Client: My target is a leucine-rich repeat domain-containing protein from Skeletonema marinoi: MAAEGDHIRRYNYTGRDGEVPDDVTHVTIDESVRVILANVFQFHSNIVEVIGPNVETVGRGAFYKCPSLRRVIMLGVEVVEKEAFMNCPALTDVECGKLEIIKYGTFGDCESLRSINLLSTKIVEECAFADTGLTEATFGSKLETIEEGAFYSCPALERITIPLKDGLITHDNTFQGSRRSGRGTNT

My starting minibinder, 65 residues long, is: MKFRSIVLKAEGEYTLEDEDGNVRARLTVEDGEESYTKEFTEDDEDAEDYEPAFENFKKFYKSLR

Where do they meet?

Consultant: All structures and outcomes here are computed, so binding is inferred and never measured. The binder's first strand pairs with the target through backbone hydrogen bonds to Glu158, Ile160, Ile162 and Leu164. Binder Phe3 rests against target Gly140, Ser141 and Thr161 through Pro163. The binder's helix touches target Leu164, Ile160 and Phe175, and its Glu17 forms a salt bridge with target Arg159.

Client: What happens with p.Phe3Tyr and p.Ala53Val in the binder?

Consultant: This design underperforms the start in silico. One edit adds a hydroxyl to the packed ring, and the other enlarges a helix residue that grazes target Leu164. No reliable pose emerges, so contacts cannot explain the loss.

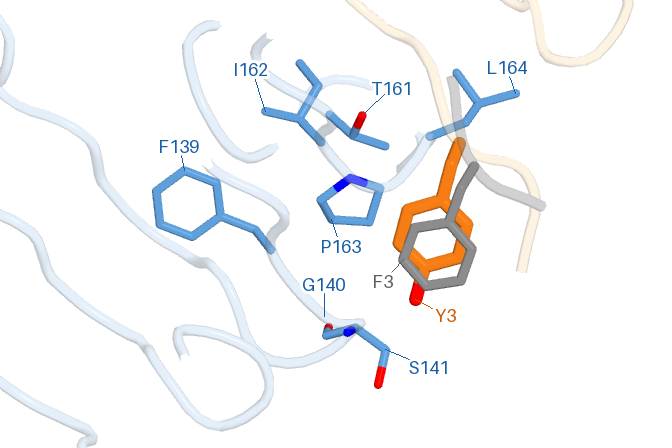
The p.Phe3Tyr edit by target Gly140, Ser141 and Pro163, with the old side chain gray, the new one orange and the target blue. In every panel, a dashed line is a polar contact in that particular model; the discussion ignores those that don't recur across predictions.

Client: And p.Arg4Tyr with p.Pro52Ile?

Consultant: It far outperforms the start in silico and becomes the best design so far, so both edits carry forward. Tyr4 keeps the strand pairing and packs against target Ile162 as well as Leu164. Ile52 reaches Leu164, whereas proline had no lasting contact. Covering these nonpolar residues probably helps, as may removing proline from a helix, but neither edit appears alone.

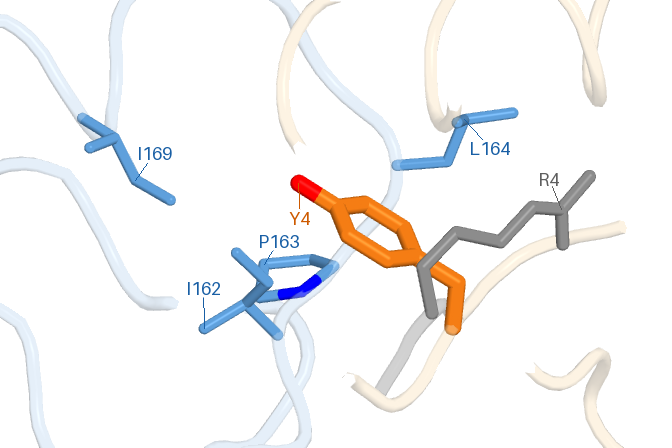
The p.Arg4Tyr edit by target Ile162 and Leu164.

Client: What about p.Ala10Met and p.Ala53Leu?

Consultant: In silico, that underperforms the best design so far by a wide margin. Strand position 10 stays off the target. Leu53 now presses on target Leu164, but binder Asn56 loses its hydrogen bond to target Lys165. The added bulk may unsettle the helix.

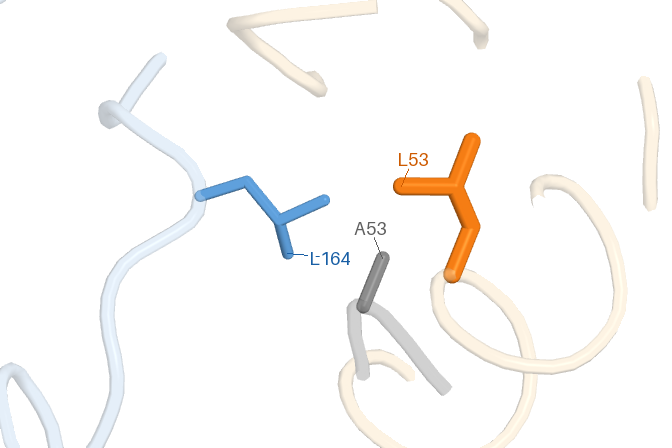
The p.Ala53Leu edit by target Leu164.

Client: How do p.Tyr14Ala and p.Lys62Arg fare?

Consultant: They roughly tie in silico and are not kept. Tyr14, on the second strand, only brushes target Arg179, as helix Lys62 does target Asp172. Neither replacement holds a contact, and although the pose moves, there seems little to lose at either position.

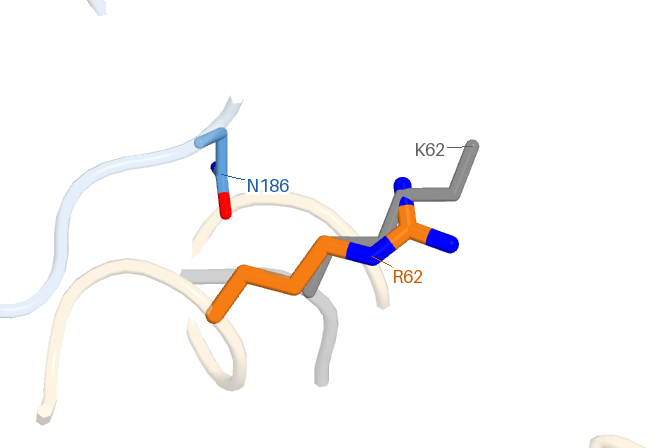
The p.Lys62Arg edit with target Asn186.

Client: Suppose the edits are p.Phe3Glu and p.Ser5Glu.

Consultant: The design underperforms heavily in silico. Glu5 gains a salt bridge to target Arg159, but binder Glu17 loses its own as the pose changes. Of the ring's target partners, Glu3 keeps only Thr161. A charged group is probably a poor substitute for that broad nonpolar surface.

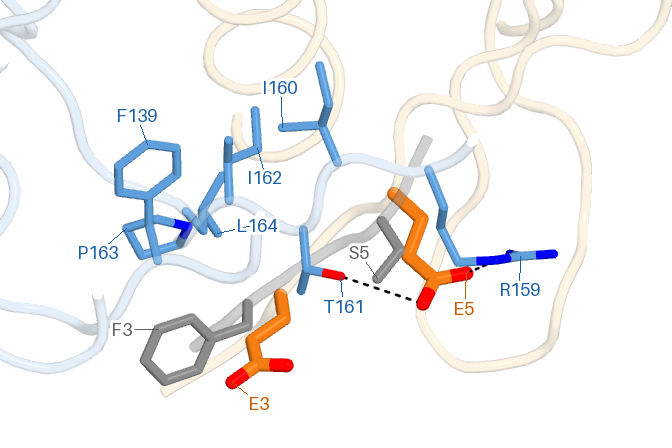
The p.Phe3Glu and p.Ser5Glu edits by target Arg159 and Thr161.

Client: What of p.Glu11Phe with p.Ser63Thr?

Consultant: It comes out about level in silico, so neither edit stays. Phe11, in a loop, picks up target Thr185. Thr63 keeps serine's backbone bonds to target Phe175 and Gln176 but leaves Asp172. These changes bring no evident net benefit.

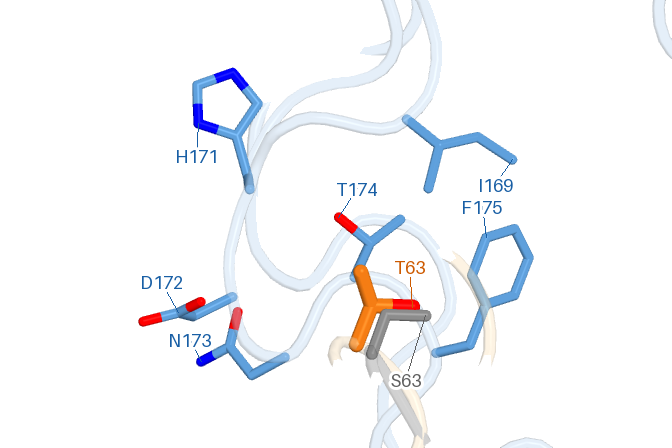
The p.Ser63Thr edit by target Asp172 and Phe175.

Client: And p.Ser5Arg with p.Phe60Val?

Consultant: In silico it roughly matches the best design so far, which stands. Arg5 gives up serine's hydrogen bond to target Thr161 and puts a positive charge beside target Arg159. In the helix, Val60 keeps target Ile160 and trades Phe175 for Ile162 as the binder moves. A cost and a gain may be cancelling.

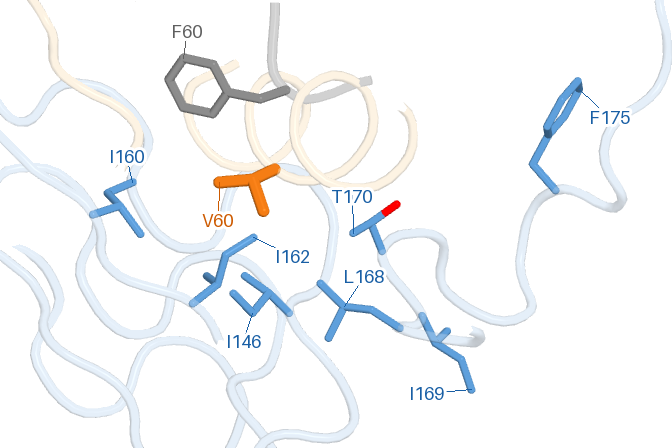
The p.Phe60Val edit by target Ile160, Ile162 and Phe175.

Client: How about p.Phe3Trp and p.Asp49Phe?

Consultant: That pair greatly underperforms in silico. Trp3 touches the same target residues as phenylalanine, and helix position 49 still meets target Leu164, so the contacts explain little. The larger ring may fit poorly, or position 49 may prefer a polar residue.

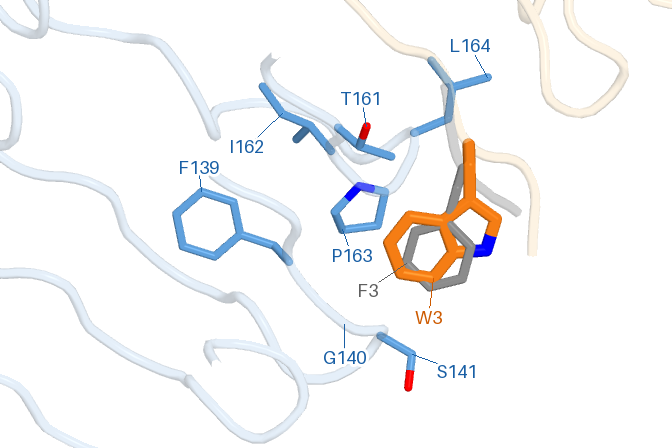
The p.Phe3Trp edit by target Gly140, Ser141 and Pro163.

Client: What do p.Leu8Met and p.Tyr14Arg do?

Consultant: They underperform in silico. Met8 keeps the backbone bond to target Glu158 and adds Leu157, while Arg14 loses tyrosine's faint touch on target Arg179. Elsewhere, binder Asn56 and Ser63 lose hydrogen bonds to the target, which may outweigh the added packing.

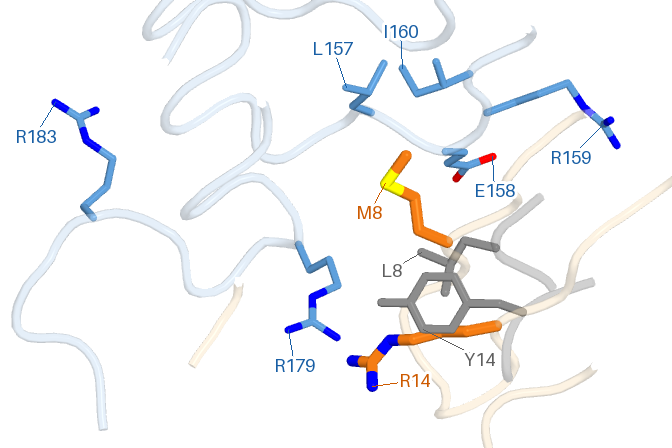
The p.Leu8Met and p.Tyr14Arg edits with target Leu157, Glu158 and Arg179.

Client: And p.Phe3Leu with p.Tyr14Asp?

Consultant: This one underperforms sharply in silico. Leu3 holds target Thr161 and Pro163 but lets go of Gly140, Ser141 and Ile162. Asp14 has no stable partner, and the pose moves. Since another design loses Tyr14 without evident harm, the missing Phe3 ring is the likelier cause.

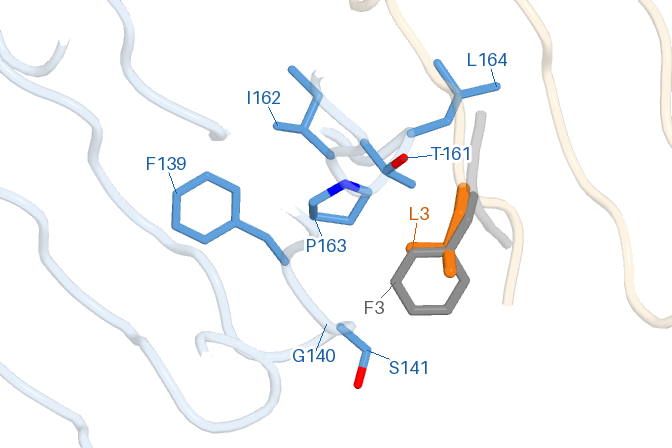
The p.Phe3Leu edit by target Thr161 and Pro163.

Client: What comes of p.Asp49Glu and p.Asn56Glu?

Consultant: Performance in silico is about unchanged, and both are left behind. Glu49 still lies against target Leu164. Glu56 exchanges a hydrogen bond to the target backbone at Lys165 for bonds at Gly167 and Ile169, perhaps offset by repulsion from target Asp166.

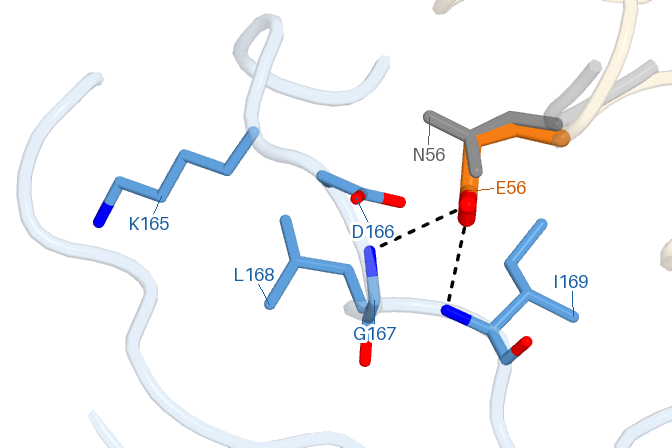
The p.Asn56Glu edit by target Lys165 through Ile169.

Client: How does p.Leu8Lys with p.Phe60Val compare?

Consultant: It outperforms the best design so far in silico and takes its place, so both edits carry forward. Lys8 keeps leucine's backbone bond and packing with target Glu158. Their opposite charges may help, although no salt bridge appears. Val60 again sits on target Ile160 and Ile162 in a shifted pose. The same valine only ties when paired with Arg5, so the accompanying edit seems to matter.

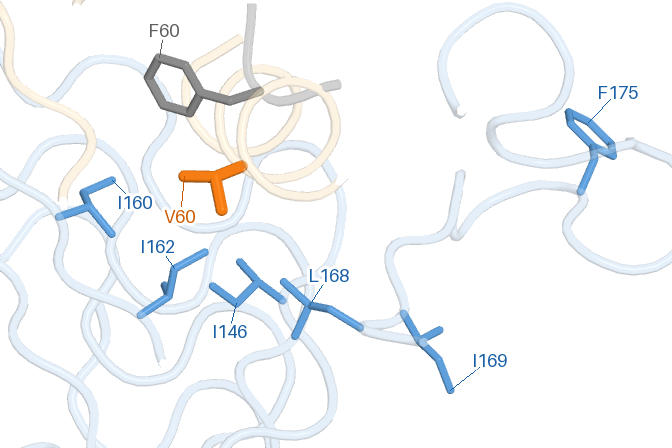
The p.Phe60Val edit with target Ile160, Ile162 and Leu168.

Client: What about p.Glu55Thr and p.Asn56Val?

Consultant: They underperform the new best by a large margin in silico. Helix position 55 has no lasting contact either way. Val56 keeps target Ile162 but loses Leu168, and its side chain cannot make asparagine's hydrogen bond to the Lys165 backbone. Binder Lys59 also loses its hold, suggesting a helix less well anchored to this target loop.

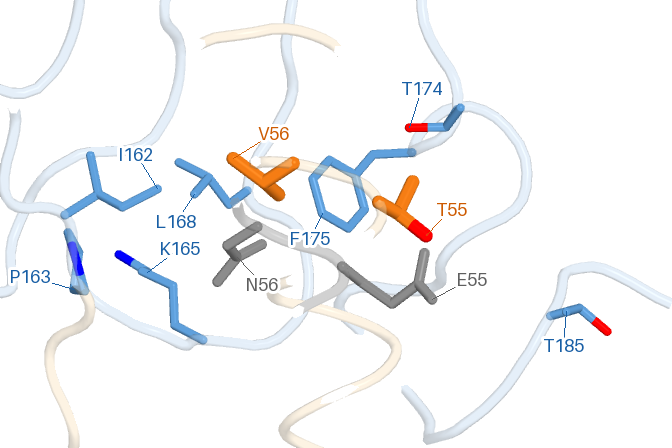
The p.Asn56Val and p.Glu55Thr edits with target Ile162, Lys165 and Leu168.

Client: And p.Lys2Tyr with p.Val60Asn?

Consultant: In silico, the design underperforms severely. Tyr2, just before the strand, keeps the backbone bond to target Leu164 but loses lysine's packing there. Asn60 leaves target Ile160 and Ile162, only skimming Thr170 and Phe175 in an altered pose. A polar amide probably suits those isoleucines poorly.

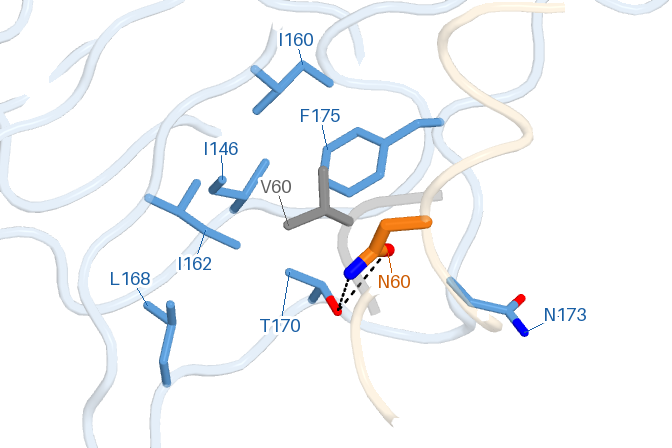
The p.Val60Asn edit with target Ile160, Ile162, Thr170 and Phe175.

Client: How do p.Ile52Asp and p.Lys59Asp turn out?

Consultant: Together they underperform in silico. Ile52 lies along target Leu164 to Asp166, whereas Asp52 forms a salt bridge with target Arg179. Asp59 meets target His171, giving up lysine's bond to the Leu168 backbone and its contact with Thr170. The binder repositions, and the new bridge apparently fails to compensate.

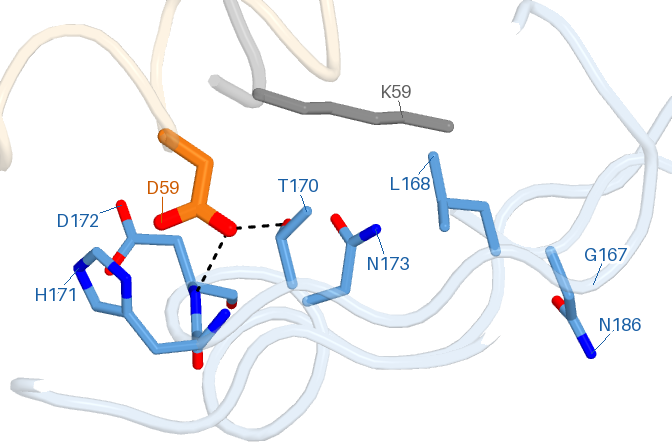
The p.Lys59Asp edit by target Leu168, Thr170 and His171.

Client: What happens with p.Tyr4Lys and p.Asp49Leu?

Consultant: That design far underperforms in silico. Both positions still touch target Leu164, and Lys4 keeps the backbone bond to target Ile162, so the local contacts offer no explanation. The pose does change, and binder Asn56 and Lys59 lose their hydrogen bonds to the target loop, which may contribute.

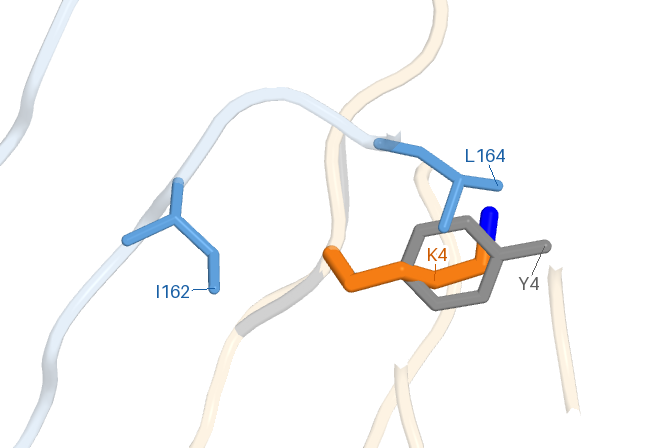
The p.Tyr4Lys edit by target Ile162 and Leu164.

Client: And p.Ser63Asn with p.Leu64Pro?

Consultant: It underperforms in silico. Ser63 makes backbone bonds with target Ala150 to Tyr152, while Asn63 merely grazes Gln176. Pro64 replaces leucine's light contacts with packing on target Arg183 as the binder shifts. Proline lacks a backbone amide hydrogen and may distort the end of the helix.

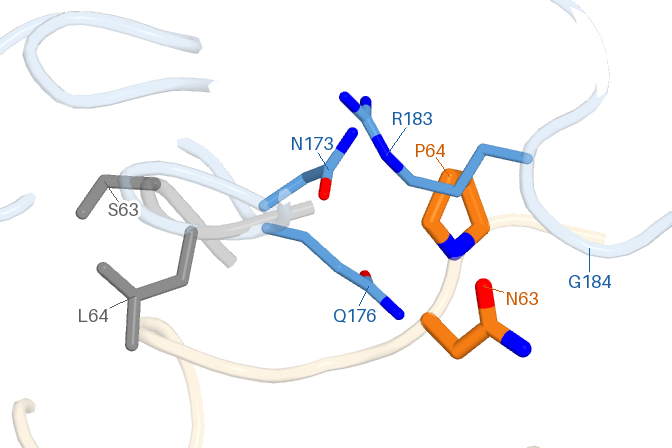
The p.Ser63Asn and p.Leu64Pro edits by target Gln176 and Arg183, with the old binder overlaid on the new pose.

Client: Which design is best overall?

Consultant: The one carrying p.Arg4Tyr, p.Leu8Lys, p.Pro52Ile and p.Phe60Val. It far outperforms the start in silico, with a confidently predicted interface. Its sequence is: MKFYSIVKKAEGEYTLEDEDGNVRARLTVEDGEESYTKEFTEDDEDAEDYEIAFENFKKVYKSLR

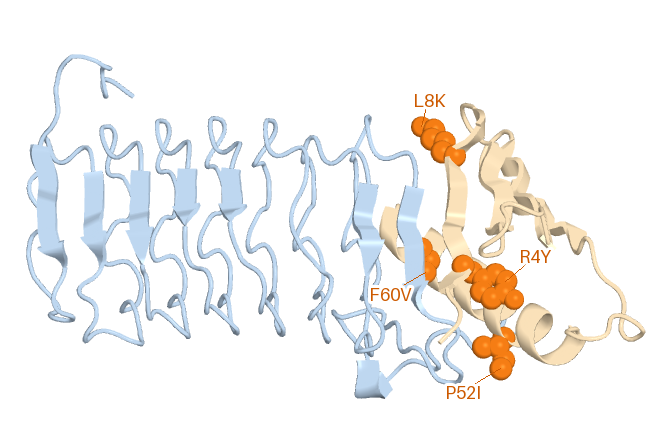
The whole final complex, with the target pale blue, the binder pale orange and the side chains that differ from the start as orange spheres.

Client: So what does this target want from a binder?

Consultant: The predictions favor a strand that pairs with target Glu158 to Leu164 through binder positions 2, 4, 6 and 8. They prefer phenylalanine at 3, where every design with tyrosine, glutamate, tryptophan or leucine loses ground. They also favor Tyr4 and Ile52 together over target Leu164, and Lys8 beside target Glu158 combined with nonpolar Val60 against target Ile160 and Ile162. Along the helix, hydrogen-bonding side chains such as Asn56 and Lys59 hold the target loop at Lys165 and Leu168, while the backbone around Ser63 meets target Gly149 to Tyr152.

The predictions discourage extra bulk at binder position 53, nonpolar residues at 49 and 56, a polar one at 60, aspartates at 52 and 59, and proline at 64. Because the edits come in pairs, each preference at a single position remains an inference.